# Substitutions in a minibinder against 3-hydroxydecanoyl-[acyl-carrier-protein] dehydratase

The target is a bacterial 3-hydroxydecanoyl-[acyl-carrier-protein] dehydratase.

Target sequence: MKLAGNQLNLVDEVHLSPSVGSHGKGYAYGKRIVDPKDWFFPCHFHQDPVMPGSLGVEAILQALQVFCLDQKLGDSFSNPRFRPSLSQTRWKYRGQIIPTTGMMQLELHVSKIEKQDHQLMLVADASLWRDELRIYEVQDISLVIEEA

Starting binder sequence: MTREELTERLERKAEAFEEFLEEFLPDDEGQRDLLLALELVADLYEELGRTAKEVLAFLHEHYPGGRFTTKYLDVRVVEDDDGYPDIFITPKR

Predicted starting complex, target first:
């Protein structure tokens, strides 16, 4: 099983704690050292270099995928693949990653891991920081593992 | 900046991002749809002075109720208690 969007390279490291977090069902912390020359600054806007805000949400989803891979949650499938959210998600959006950012950080707290008729669904709450400033709060972001 | 100039700028940004996503996420139309929907709100926030009030004014003018739909999603934006955009995303199924 492979990360969806693997070539996007949005997270440098992910640190996992499977039995903790605010719901006791898993925790992950991810980080990326931000470089003013990072690929995502010019890919969208050359006169206004910010990371596209949606890529911060993608970074959270990639960290959740890493959690799934580490926990071997795809092993019950013959040819597992990740698929996007099936649940209502709330995204509080308060800021942007900019070229002068030192570090982008994220954390997620898994709230549900549930089997749904040939699929496995994970739900989590998440946050994203620009250095020490929390710029996203995300509720009920989800990821599905399904038979490809 | 005029409303027409803003709309054209947003359309160019959306087209460029969609092409990027088609190159790097070719196998997942649903994921591309999600990222494009979220990016519209983020781009409006950046272009309209980084306030929910301006984002909502634009959305209400162009999308009744401040809500829009994509192929896979219903998206609703409101102003939170602190004046920032609060985005609710619901799958159509």
């Amino acid at each position: 099983m492979k990360l969806a969007g693997n070539q996007l390279n949005l997270v440098d490291e992910v640190h996992l704690s499977p039995s903790v977090g605010s719901h006791g069902k898993g925790y992950a912390y991810g980080k990326r050292i931000v470089d003013p020359k990072d690929w995502f600054f010019p890919c969208h806007f050359h006169q206004d270099p910010v990371m596209p805000g949606s890529l911060g949400v993608e970074a959270i989803l990639q960290a959740l995928q890493v959690f799934c891979l580490d926990q071997k949650l795809g092993d019950s499938f013959s040819n597992p693949r990740f698929r996007p959210s099936l649940s209502q998600t709330r995204w509080k959006y308060r800021g942007q990653i900019i070229p002068t950012t030192g570090m982008m950080q994220l954390e997620l707290h898994v709230s549900k891991i549930e089997k749904q008729d040939h699929q496995l669904m994970l739900v989590a709450d998440a946050s994203l920081w620009r250095d020490e400033l929390r710029i996203y709060e995300v509720q009920d972001i989800s990821l599905v593992i399904e038979e490809a | 900046m005029t409303r027409e100039e803003l709309t054209e700028r947003l359309e160019r940004k959306a087209e460029a991002f969609e092409e990027f996503l088609e190159e790097f996420l070719p196998d997942d139309e649903g994921q591309r749809d999600l990222l494009l929907a979220l990016e519209l709100v983020a781009d409006l926030y950046e272009e309209l002075g980084r306030t929910a009030k301006e984002v909502l004014a634009f959305l209400h003018e162009h999308y009744p109720g401040g809500r829009f739909t994509t192929k896979y999603l219903d998206v609703r934006v409101v102003e939170d208690d602190d004046g920032y955009p609060d985005i609710f995303i619901t799958p159509k199924r």

None of these binders has been made or assayed, so every structure and binding effect described is a prediction.

## 1. Positions 31 and 35

Changing Q to G at position 31 and L to F at position 35, both in the binder's second helix, gives a variant that greatly underperforms the starting design, the initial reference, in silico. Glycine gives up the hydrogen bond from Q31 to target E58. F35 lies against target S54 and E58 but lacks leucine's backbone hydrogen bond to S54, and the first helix loses contacts too. Either substitution could be responsible.

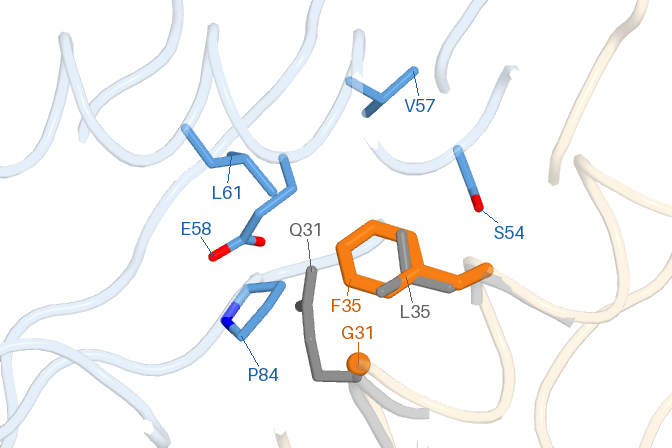
Q to G at position 31 and L to F at position 35, with old side chains gray, new ones orange, and target residues, including S54 and E58, blue. The close-ups each come from a single predicted structure, whose polar contacts are dashed; the text follows the consensus of the predictions, so the two can differ.

## 2. Position 20

With F to D at position 20, in the first helix, the modelled interface deteriorates. F20 rests against target L8, W39 and C43, whereas aspartate retains only W39 and adds a hydrogen bond to target H44. That bond probably cannot repay the cost of placing a charge in a nonpolar patch.

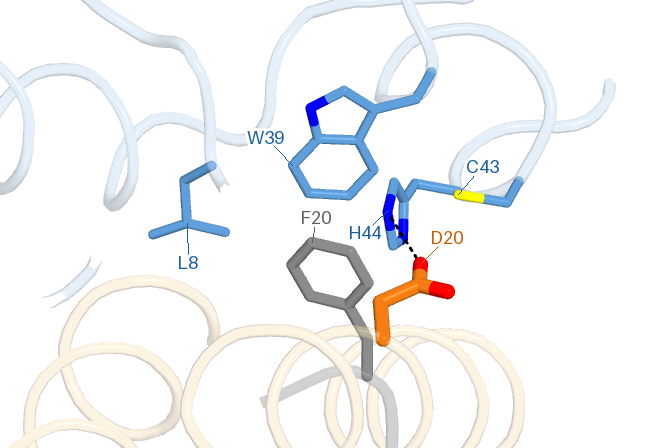
F to D at position 20, with target L8, W39, C43 and H44.

## 3. Position 25

The variant with L to T at position 25 is predicted to bind worse. From the loop after the first helix, leucine reaches target G5 and L8. The shorter, more polar threonine makes no lasting contact, and binder F20 and F24 also lose L8, suggesting that these hydrophobic residues work as a cluster.

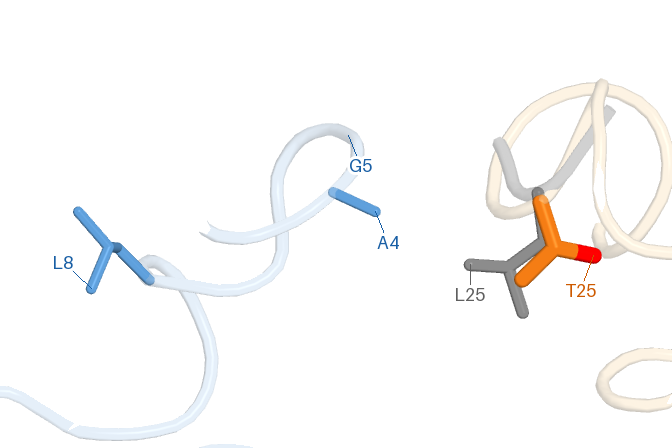
L to T at position 25, with target A4, G5 and L8.

## 4. Positions 24 and 43

Combining F to M at position 24 with D to H at position 43 underperforms in silico. Methionine preserves the first helix's contact with target L8 and adds Q7. In the second helix, D43 only grazes target H44, while histidine leans on target F45. These apparent gains do not explain the result, although a backbone hydrogen bond between binder P85 and target Y93 disappears.

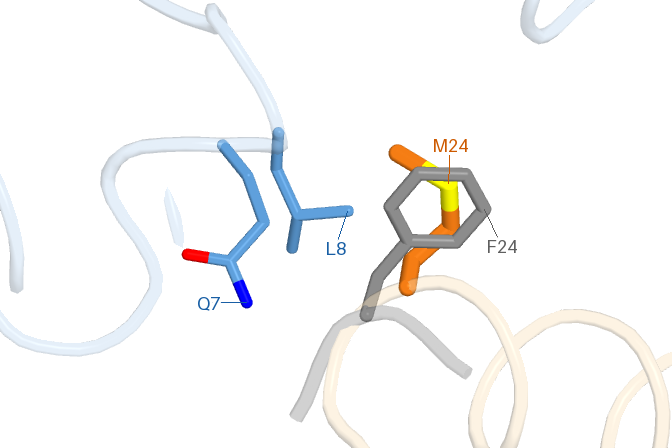
F to M at position 24, with target Q7 and L8.

## 5. Position 35

Substituting L to V at position 35 makes the modelled interface deteriorate sharply. Leucine sits against target S54 and hydrogen-bonds to it through the backbone, but the valine variant cannot be placed reliably on the target. Valine is shorter and, being β-branched, less suited to a helix, which may unsettle this segment.

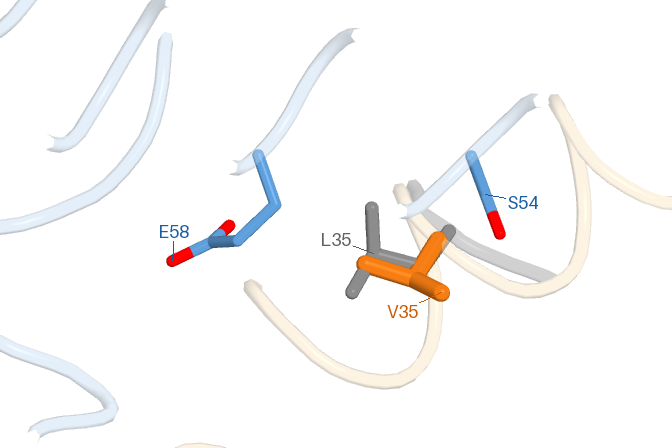
L to V at position 35, with target S54 and E58.

## 6. Position 86

The variant with D to E at position 86, in the binder's second strand, outperforms the reference in silico and replaces it. Both acids form a salt bridge with target R90, while aspartate's contact with target K92 is absent in this model. The longer side chain may reach the arginine more comfortably, and glutamate generally suits a strand better.

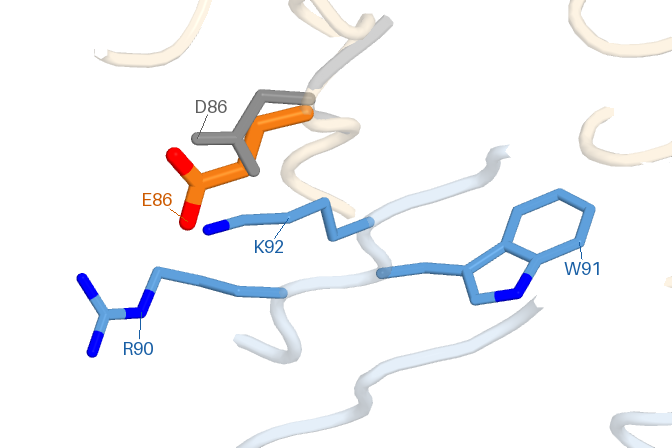
D to E at position 86, with target R90, W91 and K92.

## 7. Position 45

With Y to L at position 45, in the second helix, binding is predicted to be much worse. Leucine still touches target Y93, but binder P85 loses its backbone hydrogen bond to that residue, and binder R50 its bond to the backbone of target R94. The broad aromatic ring may hold this region in a way that leucine cannot.

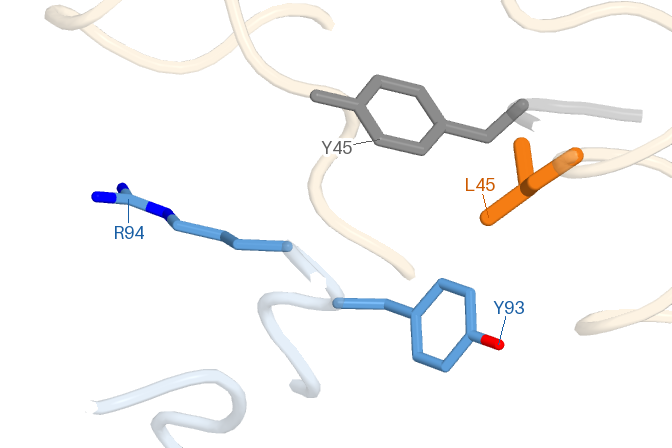
Y to L at position 45, with target Y93 and R94.

## 8. Position 42

The substitution A to G at position 42 underperforms in silico. Alanine's methyl group fits against target Y93, which glycine scarcely reaches. Losing this small contact and making the second helix more flexible probably both contribute.

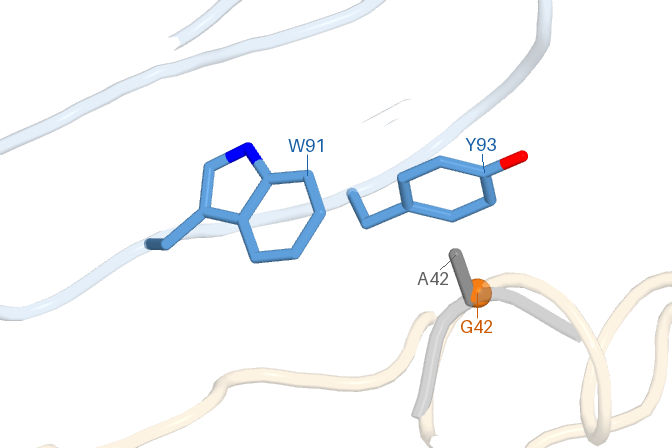
A to G at position 42, with target W91 and Y93.

## 9. Positions 9 and 35

When R to S at position 9 accompanies L to H at position 35, the modelled interface deteriorates. Position 9 has no persistent target contact with either side chain. H35 hydrogen-bonds to target S54 and E58, but binder E39 loses a hydrogen bond to S54. Histidine may be competing with an existing polar interaction, though its effect is not isolated.

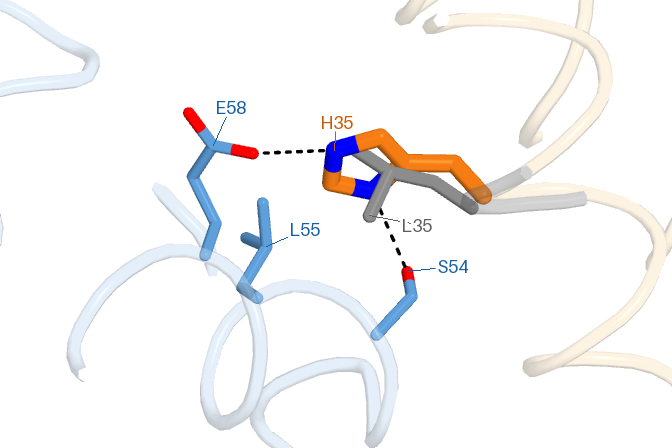
L to H at position 35, with target S54, L55 and E58.

## 10. Position 85

The variant with P to I at position 85, in the second strand, performs about as well as the reference in silico and is not retained. Proline's backbone hydrogen bond to target Y93 gives way to packing against the same residue. The exchange appears roughly even, so that bond is not indispensable.

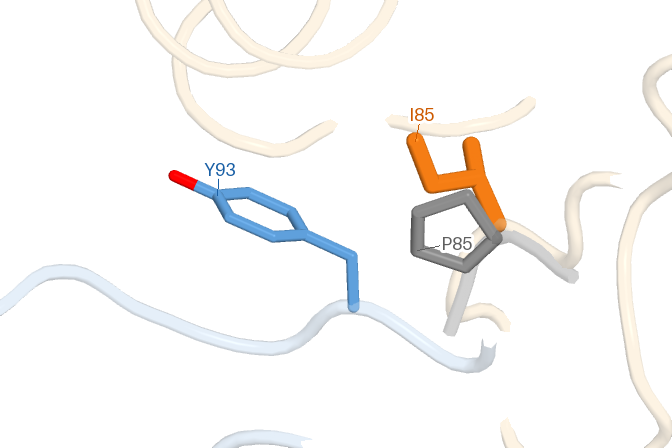
P to I at position 85, with target Y93.

## 11. Position 87

Changing I to N at position 87, also in the second strand, is predicted to weaken binding greatly. Both residues pair with target W91 through the backbone, but asparagine replaces isoleucine's nonpolar packing with further hydrogen bonding to the W91 backbone. The tryptophan seems to need hydrophobic cover more than another polar partner.

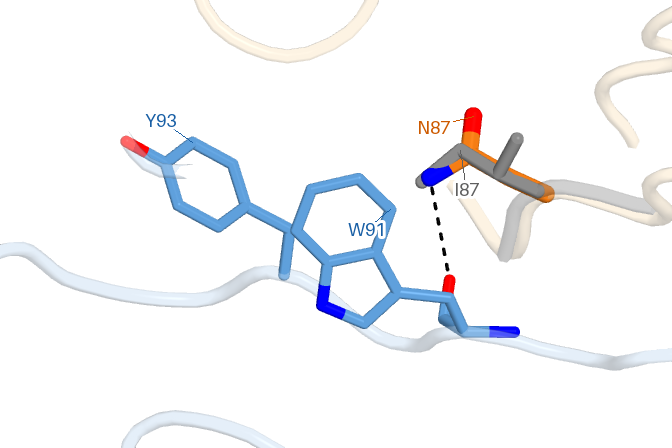
I to N at position 87, with target W91 and Y93.

## 12. Position 38

With L to R at position 38, in the second helix, the variant underperforms by a wide margin in silico. Arginine keeps leucine's contacts with target S54, V57 and W91, adding hydrogen bonds to S54 and a salt bridge to target E58. However, binder F24, R50 and P85 all lose interactions. Accommodating a long, charged side chain beside V57 and W91 probably costs more than the new bonds return.

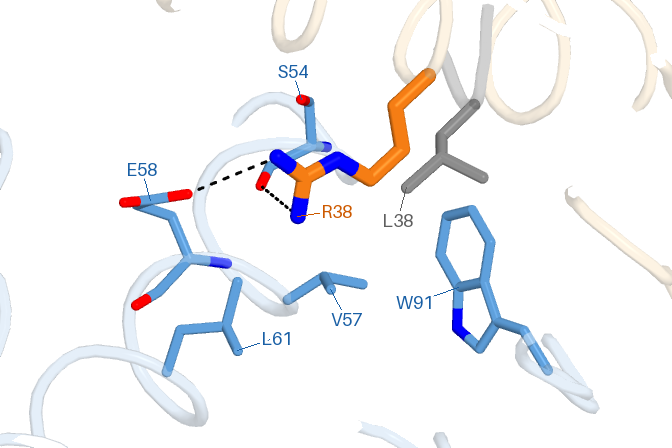
L to R at position 38, with target S54, V57, E58 and W91.

## 13. Position 20

The substitution F to V at position 20 leaves predicted binding essentially unchanged, and the reference stays. Of phenylalanine's partners, target L8, W39 and C43, valine touches only C43. Taken with the aspartate variant, this suggests that nonpolar character matters more here than size.

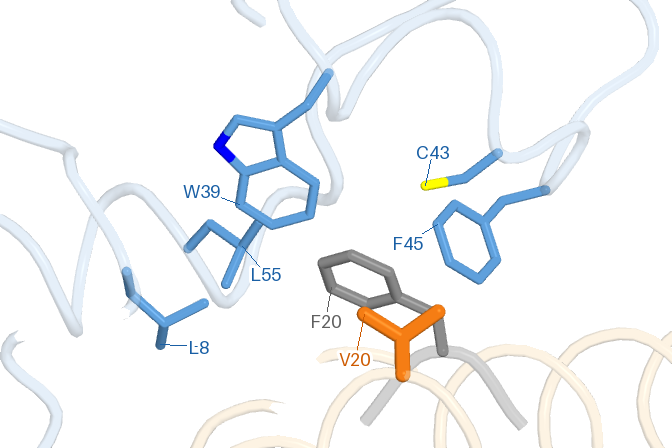
F to V at position 20, with target L8, W39 and C43.

## 14. Positions 42 and 46

Pairing A to W at position 42 with E to Y at position 46 causes the modelled interface to deteriorate severely. Tryptophan extends beyond target Y93 to G53, G95, Q96 and Y136, while tyrosine trades glutamate's hydrogen bond to Y93 for one to the G95 backbone. Meanwhile, binder L38, R50 and P85 lose contacts. The two large rings may wedge the second helix out of place, but their effects cannot be separated.

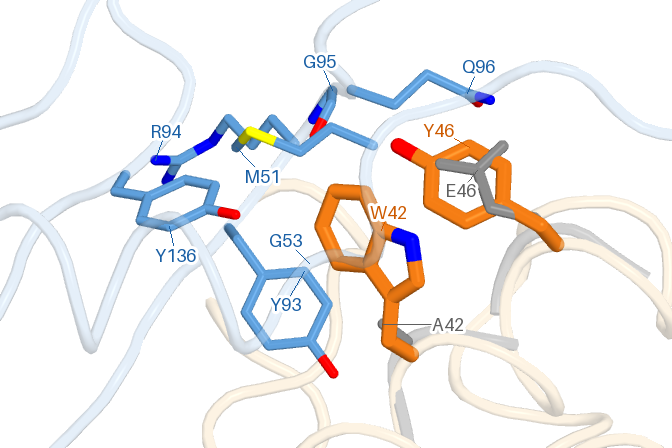
A to W at position 42 and E to Y at position 46, with target G53, Y93, G95, Q96 and Y136.

## 15. Positions 39 and 86

The variant carrying E to R at positions 39 and 86 is predicted to bind far worse, and no dependable binding arrangement emerges. In the reference, binder E39 hydrogen-bonds to target S54 and the backbone of G53 and S54, while binder E86 pairs with target R90. Arginine cannot accept hydrogen bonds as glutamate does, and at 86 it would face a like charge. Either reversal might suffice.

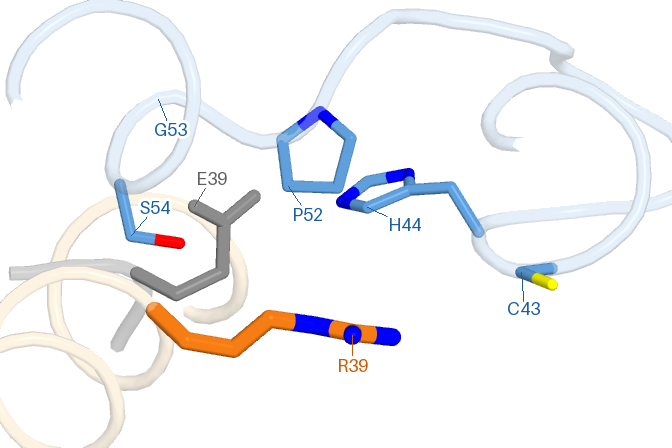
E to R at position 39, with target H44, P52, G53 and S54.

## 16. Positions 46 and 73

With E to V at position 46 and L to V at position 73, the modelled interface improves, and this variant becomes the reference. V46 gives up the hydrogen bond to target Y93, keeps the contact with Q96 and adds nonpolar packing with F45. Binder R50 now forms a salt bridge with target D48 and a hydrogen bond to Q96. Position 73, in the first strand, has no sustained target contact before or after, so V46 is the likelier cause, though neither substitution is tried alone.

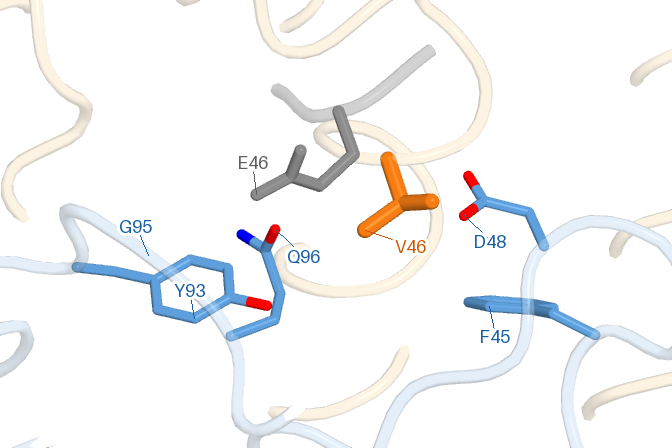
E to V at position 46, with target F45, D48, Y93 and Q96.

## 17. Positions 39 and 89

Making E to Q at position 39 and I to V at position 89 produces a variant that matches the reference in silico, more or less, and is not carried forward. Glutamine preserves the hydrogen bonds to target G53 and S54 but drops the one to H44. V89 retains backbone pairing with target T89 without isoleucine's side-chain contact. Hydrogen bonding at 39 therefore seems more important than charge.

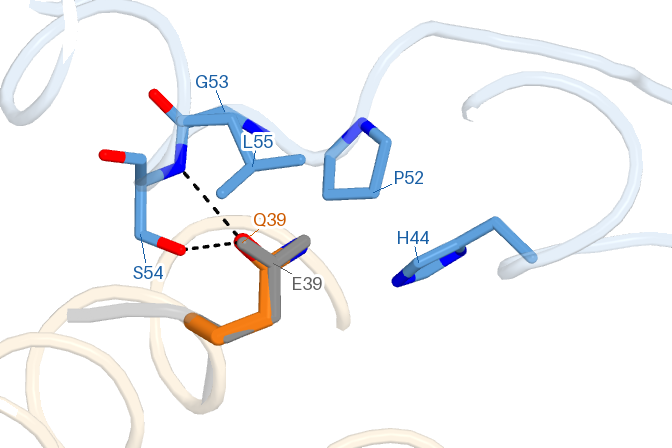
E to Q at position 39, with target H44, P52, G53 and S54.

## 18. Positions 20 and 90

The combination of F to L at position 20 and T to G at position 90 has little effect on predicted binding, so the reference stands. Leucine keeps target W39 but loses L8, consistent with tolerance for smaller nonpolar residues. In the second strand, glycine forfeits threonine's hydrogen bond to target Q88, which appears dispensable in this combination.

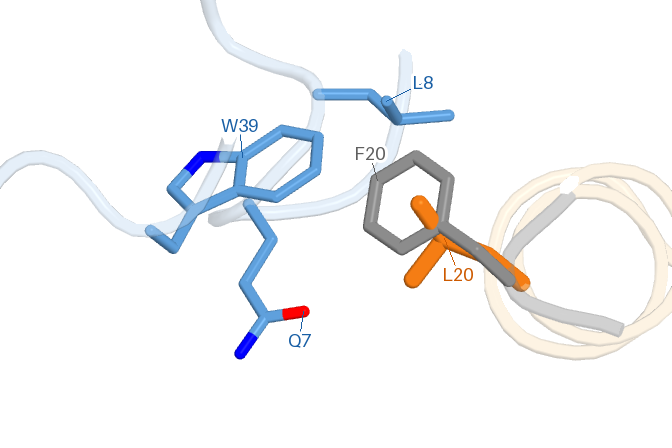
F to L at position 20, with target Q7, L8 and W39.

## The resulting design

The best design is variant 16, which carries D to E at position 86, E to V at position 46 and L to V at position 73. It far outperforms the starting design in silico, and its interface is predicted with confidence.

Final binder sequence: MTREELTERLERKAEAFEEFLEEFLPDDEGQRDLLLALELVADLYVELGRTAKEVLAFLHEHYPGGRFTTKYVDVRVVEDDDGYPEIFITPKR

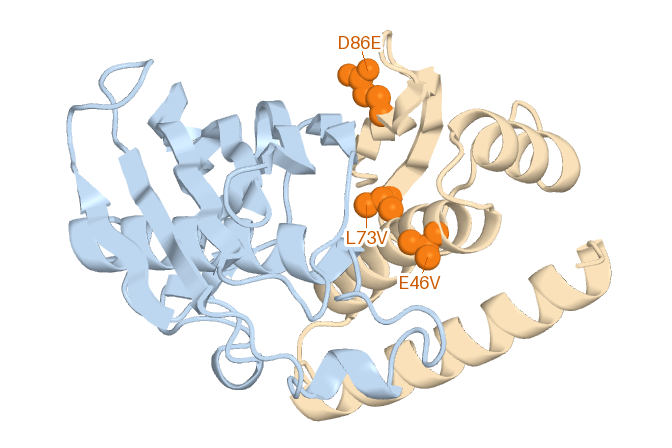
The whole final complex, with the target pale blue, the binder pale orange and the side chains that differ from the start as orange spheres.

## What the predictions favor

Along the binder's second helix, the predictions favor leucine at 35 and 38 against target S54, V57 and W91, and a hydrogen-bond acceptor, glutamate or glutamine, at 39 beside target G53 and S54. Target Y93 is best served by alanine at 42 and tyrosine at 45. Valine at 46, near target F45, is favored with the caveat that it arrives alongside V73.

The binder's second strand pairs with the target's backbone, with hydrophobic I87 covering target W91 and acidic E86 meeting target R90. Positions 85, 89 and 90 appear more forgiving. Around target L8 and W39, the models prefer leucine at binder position 25 and a nonpolar residue of flexible size at 20.

The changes to avoid are polar or charged side chains at 20, 25, 38 and 87, valine at 35, glycine at 42, leucine at 45, paired large aromatics at 42 and 46, and paired arginines at 39 and 86. In these predictions, extra hydrogen bonds do not make up for disturbing a well-fitted hydrophobic contact.